Edits to a minibinder against a bacterial thioesterase domain-containing protein

Target, a bacterial thioesterase domain-containing protein: MELNREMIELGNKNSLYKAMGIRIESVEEGMVKSRLEPKSEMCWPYPDQPHGGVLFTLMDTTMAWAVISSQEKASSCTTINLDIQYTRPAKGTFFSCVAEVISRTKQISFVKAVIHDPYGVVLAMGQGTYRIMQNRQ

Starting minibinder: SEAKEILRRQKERLRELLESGELTEEEEELARKMIALYDQIEEAIDEGDKEAYEEAKERATRAGMRFTMKAARRGMLVAFSVDALPELL

Modelled complex:
Amino acid sequence: MELNREMIELGNKNSLYKAMGIRIESVEEGMVKSRLEPKSEMCWPYPDQPHGGVLFTLMDTTMAWAVISSQEKASSCTTINLDIQYTRPAKGTFFSCVAEVISRTKQISFVKAVIHDPYGVVLAMGQGTYRIMQNRQ
Amino acid sequence: SEAKEILRRQKERLRELLESGELTEEEEELARKMIALYDQIEEAIDEGDKEAYEEAKERATRAGMRFTMKAARRGMLVAFSVDALPELL
């Protein structure tokens, strides 16, 4: 399912995204790009370095959108597992995440993602497993 | 300009990768497409064409996403993105 711009903008009204500086940028079937403009309150140990938990939330969110966008019918999902490797210090004020569904069954989706800075330097990579839940009728 | 410097650095990286022999055939096609799209972005900046700028940025974003994830699937940690480019006023 390819989400239209209106649906993306509605999803971006999520209070967690606003609090953390997260926004979904682009959604294709099973592939999603998001961005992070980190809040200074969530940077540690340096004022321009988002806490690893913020990067984890960015990746988890982007992967979940990729899972939902890959479904033909309206769905939700829950995270079973997310393995994140922080490959370099994430210093700066703007970061991006790209996530793609790499394999799935009817009920399980496997996702890969990369977080990078504006110049394309990779700062984190991860793989996730998500349980797909069809919306109740 | 700052936009052109970002694009210049990324084109240099893409050309180095194209010469390295490390890319798959599909990644090479995406890399060449990204270079061409970056040239179109630079032309739009020179002409002050806001519509052409945004259209080329959107296409470059999609190509960059595909390249980044194809490389990541095989363990190559490289990314390309035009996210840092400003709006053209």

All structures and binding effects here were computed, not measured.

Mutant 1. E19A+A36E+E58R, scored against the target, gave a gain in predicted affinity over the starting design. None of these helical positions touched the target steadily, before or after. Elsewhere, binder Asp83 and Ala84 picked up target Pro118 and Tyr119, respectively, while binder Met65 lost target Val32. The contacts offered no clear explanation. This became the current lead.

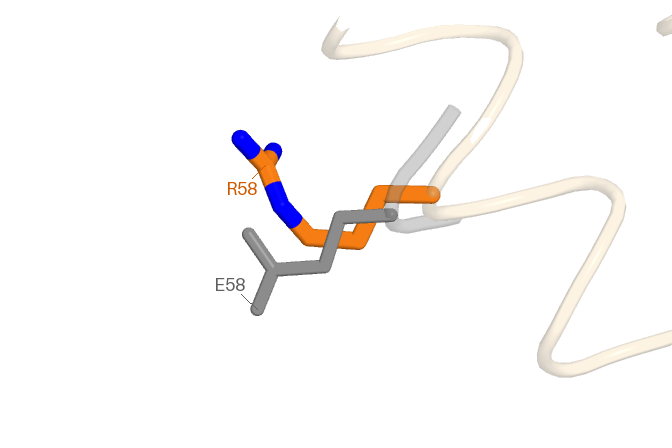
E58R, with no target residue near enough to draw; close-ups show old side chains in gray, new ones in orange and target residues in blue. The close-ups each come from a single predicted structure, whose polar contacts are dashed; the text goes by what most predictions agree on, which may be fewer bonds.

Mutant 2. In a word, the prediction for R62M+R66A+D83Y was worse, and by far. No reliable complex emerged. In the current lead, binder Arg62 formed a salt bridge with target Glu28, and binder Arg66 lay against target Met31. The binder's loop residue Asp83 paired with target Lys33 and hydrogen-bonded to target Ser96. Removing charged partners at separate sites may have unmoored the binder.

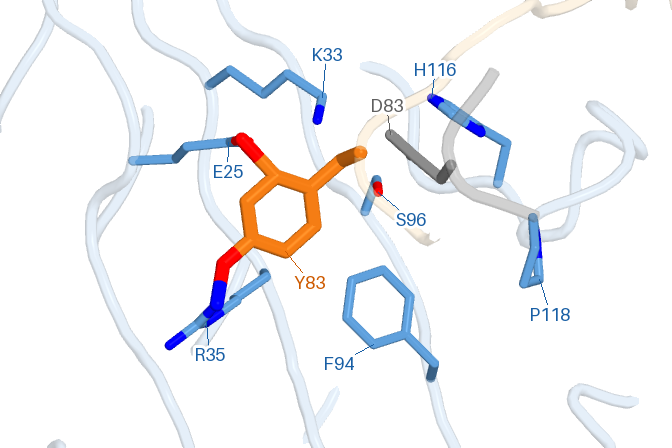
D83Y with target Lys33, Phe94, Ser96 and Pro118.

Mutant 3. R62K+D83Y+A84R likely disfavored complex formation strongly, again leaving no dependable pose. Lysine preserved the charge at binder position 62, but tyrosine could not replace Asp83's salt bridge. Arginine also added bulk where binder Ala84 had nestled against target Pro118 and Tyr119.

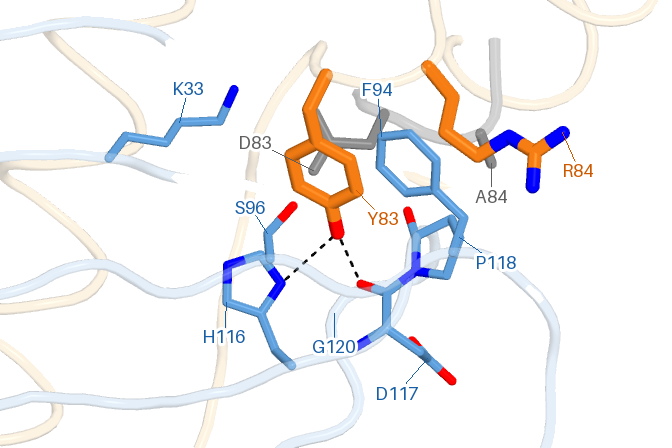
D83Y and A84R with target Lys33, Phe94, Ser96 and Pro118.

Mutant 4. The R62Q+R73T+V78L variant was predicted to bind the target worse. Binder Gln62 held target Glu28 by a hydrogen bond instead of a salt bridge. Binder Thr73 lost arginine's pairing with target Glu100 and its contact with Ile102. Binder position 78 only grazed target Val122 either way, so the lost charge pairs seemed the likelier cause.

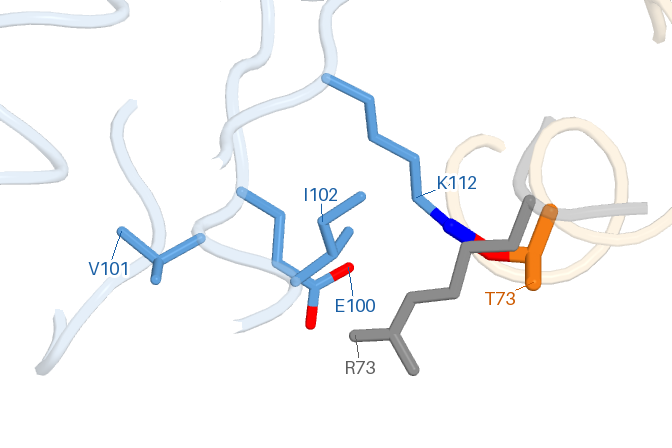
R73T with target Glu100, Ile102 and Lys112.

Mutant 5. I6F+R59E brought a gain in computed affinity. In the binder's first helix, Phe6 rested on target Tyr119 as isoleucine had, plausibly benefiting from ring-to-ring packing. Position 59 made no steady contact either way. Binder Met65 and Met69 added target Val32 and Ala113, respectively, though binder Asp83 came near the like-charged target Glu25. Both edits entered the current lead.

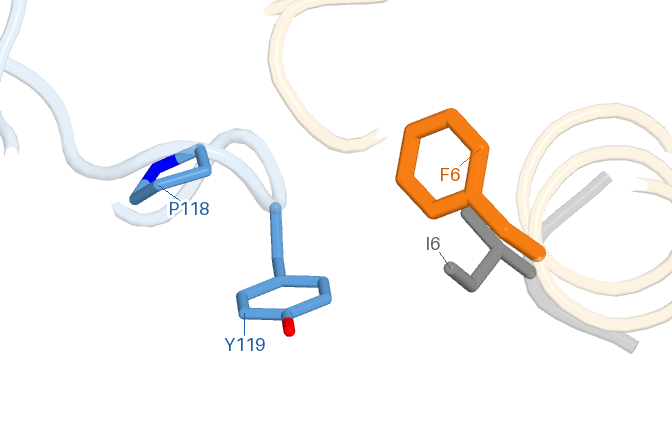
I6F with target Pro118 and Tyr119.

Mutant 6. Summed up in a word, F6I+R66D+A84P was worse in the model. The restored binder Ile6 no longer held target Tyr119. Binder Asp66 replaced a salt bridge to target Glu28 with a potentially repulsive charge and only brushed target Met31. Binder Pro84 touched target Pro118 as well as Tyr119, apparently too little compensation.

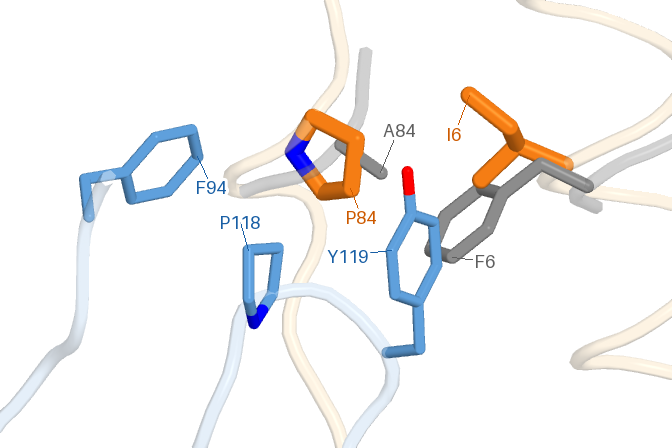
A84P and F6I with target Phe94, Pro118 and Tyr119.

Mutant 7. M69P+D83S+A84V was expected to disfavor complex formation heavily, and no credible pose was found. Binder Met69 had spread over target Met31, Val98, Glu100, Lys112 and Ala113. Proline would shrink that footprint and could disrupt the third helix, while Ser83 lacked the charge to pair with target Lys33. Valine's effect at position 84 could not be separated.

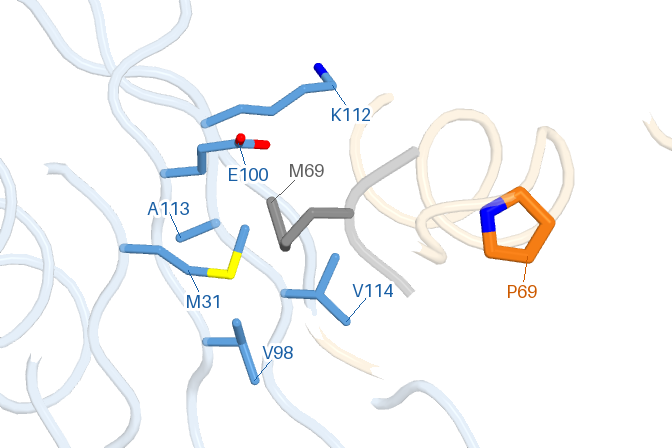
M69P laid onto the earlier design's pose, with target Met31, Val98, Glu100 and Lys112.

Mutant 8. Predicted binding for R62I+L77R+D83Q was much weaker. Binder Gln83 hydrogen-bonded to target Glu25 and Ser96 but gave up the Lys33 salt bridge. Binder Ile62 touched target Glu28 without pairing with its charge, and binder Arg66 switched from Glu28 to Glu29. Binder Arg77 reached target Thr87 but brought charge to the nonpolar Val122 and Met125. The new contacts apparently did not repay these costs.

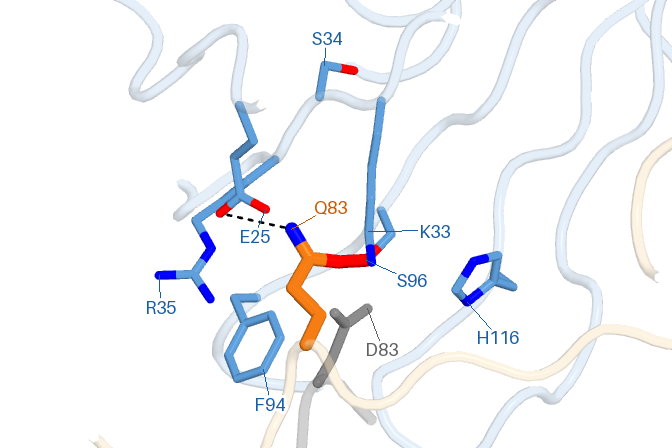
D83Q with target Glu25, Lys33, Phe94 and Ser96.

Mutant 9. Against the target, E36A+T61D+A72L showed a gain in modelled affinity. Binder Thr61 had only skimmed target Lys33, whereas Asp61 formed a salt bridge with it. Binder Ala72 had grazed target Lys112 and Val114, whereas the longer leucine settled on Ala113 and Met125. Either could explain the gain, despite some lost packing by binder Met65, Thr68 and Met69. Position 36 returned to alanine, still without steady contact. This became the current lead.

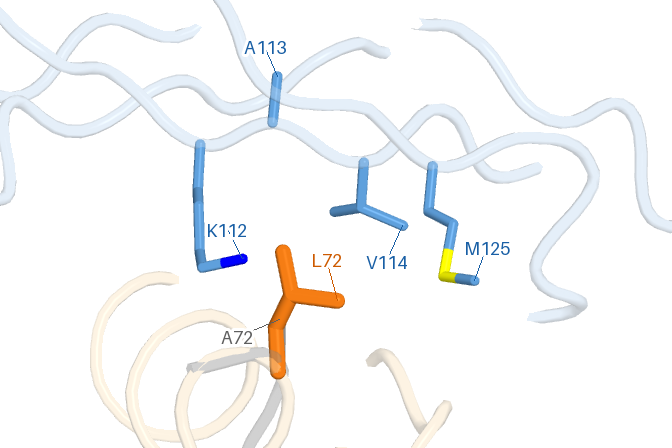
A72L with target Lys112, Ala113, Val114 and Met125.

Mutant 10. The short verdict on R13I+L77R was far worse, as predicted binding went. Binder Ile13 could not supply arginine's hydrogen bond to the backbone of target Tyr119. Binder Arg77 kept target Met125 but lost Val122, suggesting that leucine suited this nonpolar patch better.

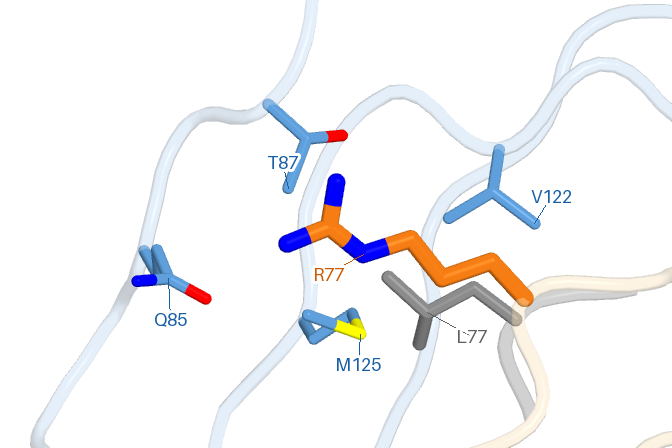
L77R with target Thr87, Val122 and Met125.

Mutant 11. Q10N+D61V+L77V likely disfavored the complex by a wide margin. Binder Val61 lost the salt bridge to target Lys33. Binder Val77 kept leucine's partners, and position 10 remained marginal to target Tyr119. The binder's loop gained hydrogen bonds to the backbone of target Pro118, but Arg13 lost its bond to target Tyr119 and Leu72 traded target Met125 for Val114.

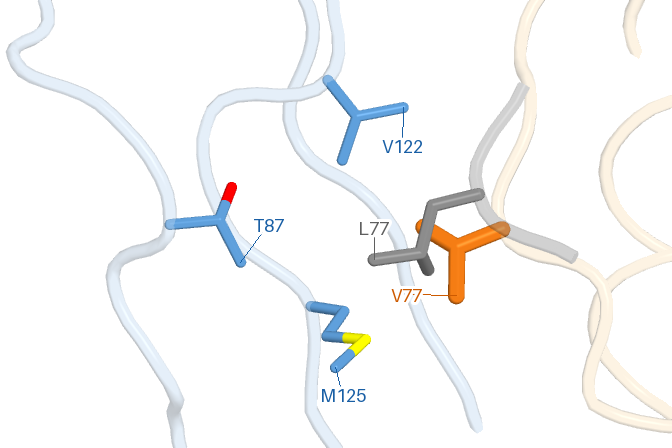
L77V with target Thr87, Val122 and Met125.

Mutant 12. The F6Q+L72K variant was modelled to bind far worse. Binder Gln6 scarcely reached target Tyr119. Binder Lys72 kept target Ala113 and Met125 and added Val114, but placing a charge among these nonpolar residues probably carried a cost.

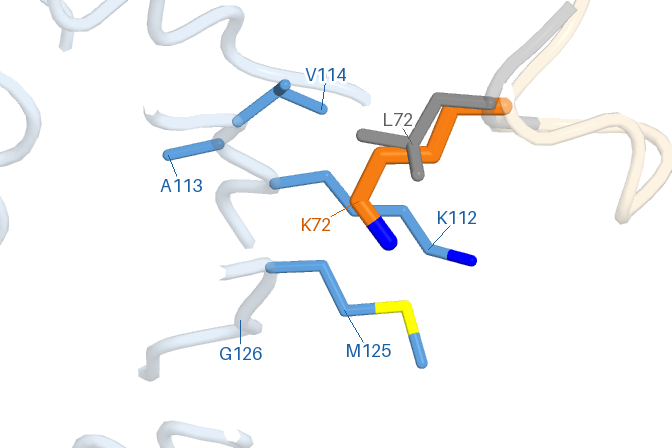
L72K with target Lys112, Ala113, Val114 and Met125.

Mutant 13. F6M+Q10N+A79I produced a large loss in predicted affinity. Binder Met6, Asn10 and the unedited Arg13 all lost touch with target Tyr119. Binder Ile79 added target Val114 and Val122 to alanine's contacts with His116 and Gly120, yet binder Leu72 came off target Ala113 and Met125. The bulkier loop residue may have displaced its neighbors.

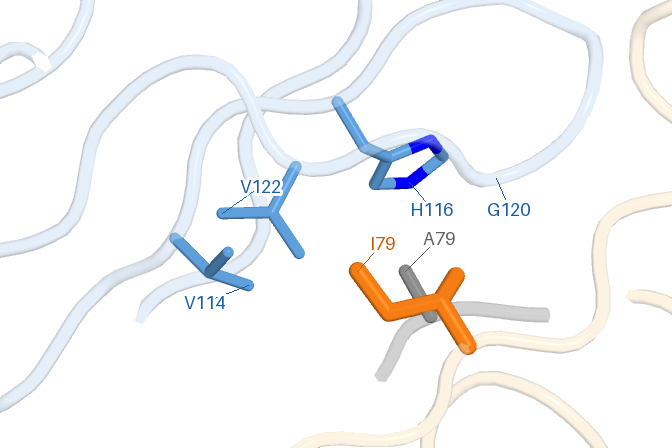
A79I with target Val114, His116, Gly120 and Val122.

Mutant 14. Put briefly, L72M+L77V+S81R looked far worse in the prediction. Binder Met72 and Val77 retained their predecessors' partners. Binder Arg81, replacing a lightly touching serine, hydrogen-bonded to target His116 but sat near the like-charged Lys33. Binder Arg13 lost its bond to target Tyr119, and binder Arg66 its salt bridge to target Glu28, perhaps because the interface shifted.

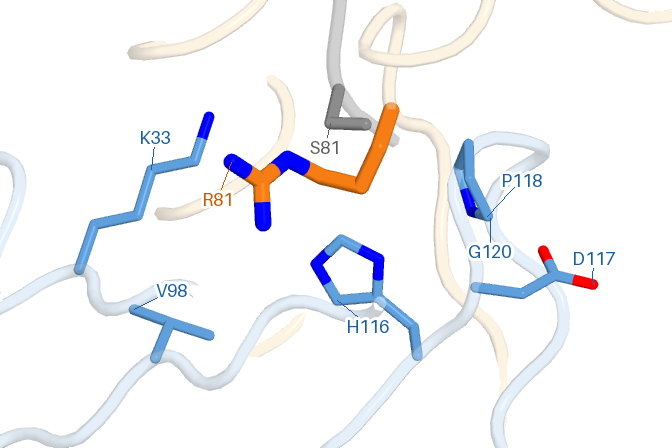
S81R with target Lys33, His116, Pro118 and Gly120.

Mutant 15. R66K+V78R+D83Y was computed to disfavor complex formation severely, with no trustworthy pose. Binder position 66 stayed positive, and Val78 had hardly touched the target. Suspicion fell on losing Asp83's bonds to target Lys33 and Ser96, since every mutant carrying Tyr83 lacked a reliable pose, though that edit was never tested alone.

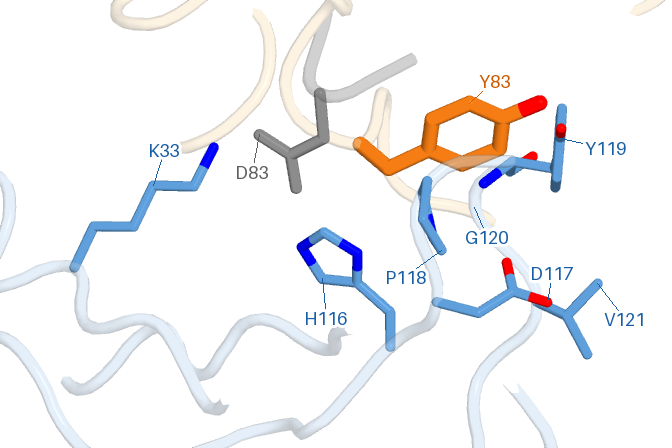
D83Y laid onto the earlier design's pose, with target Lys33, His116 and Pro118.

Mutant 16. M69F+R73K+L77A was expected to bind the target much worse. Binder Phe69 gained target Ala99 but lost Met31, perhaps fitting less well than flexible methionine. Binder Lys73 let go of target Ile102, and the small Ala77 no longer reached target Met125. Binder Arg66 also lost its salt bridge to target Glu28.

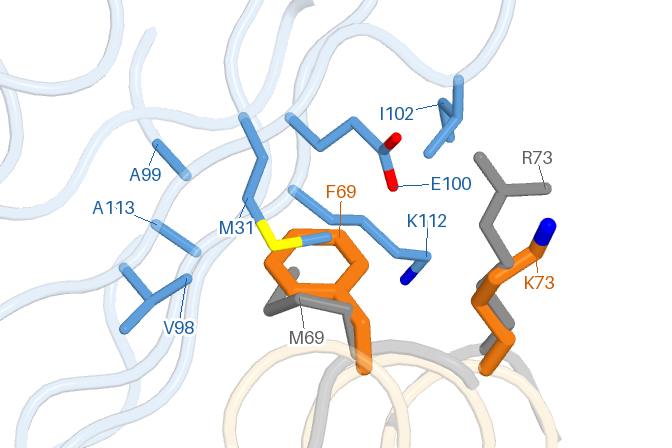
M69F and R73K with target Met31, Glu100, Ile102 and Lys112.

The best design was mutant 9, which carried I6F+E19A+E58R+R59E+T61D+A72L. It had a confidently modelled interface and was predicted to bind far better than the starting design.

Final minibinder: SEAKEFLRRQKERLRELLASGELTEEEEELARKMIALYDQIEEAIDEGDKEAYEEAKREADRAGMRFTMKALRRGMLVAFSVDALPELL

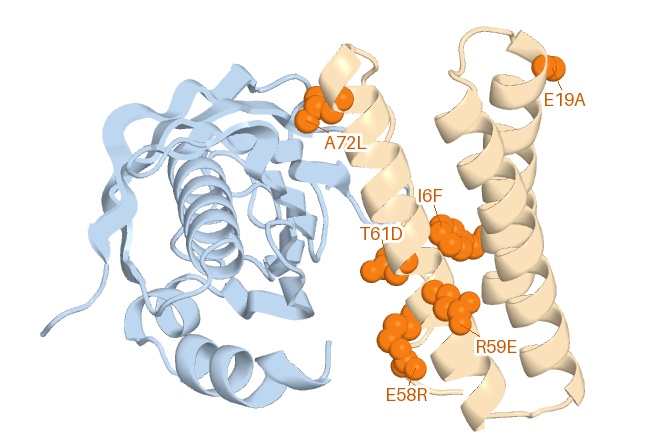
The final complex, with the target pale blue, the binder pale orange and side chains that differ from the start as orange spheres.

Because edits always came in groups, single-position preferences remained inferences. The predictions favored complementary charges on the target's strands: binder Asp61 and Asp83 for target Lys33, and binder Arg62 and Arg66 for target Glu28. They favored nonpolar packing alongside, with binder Met65 and Met69 over target Met31 and Val98, Leu72 on target Ala113 and Met125, and Leu77 on target Val122 and Met125. Binder Arg73 supplied the reach to target Ile102. Target Tyr119 seemed best served by an aromatic ring at binder position 6 and a hydrogen bond from Arg13 to its backbone, with small residues at binder positions 79 and 84 beside the same loop.

The predictions argued against replacing Asp83 or Arg62, putting charge at positions 72 or 77, shortening Leu77, placing proline in the third helix, or adding a positive side chain near target Lys33. Extra contacts tended not to help when existing salt bridges or the hold on target Tyr119 were lost.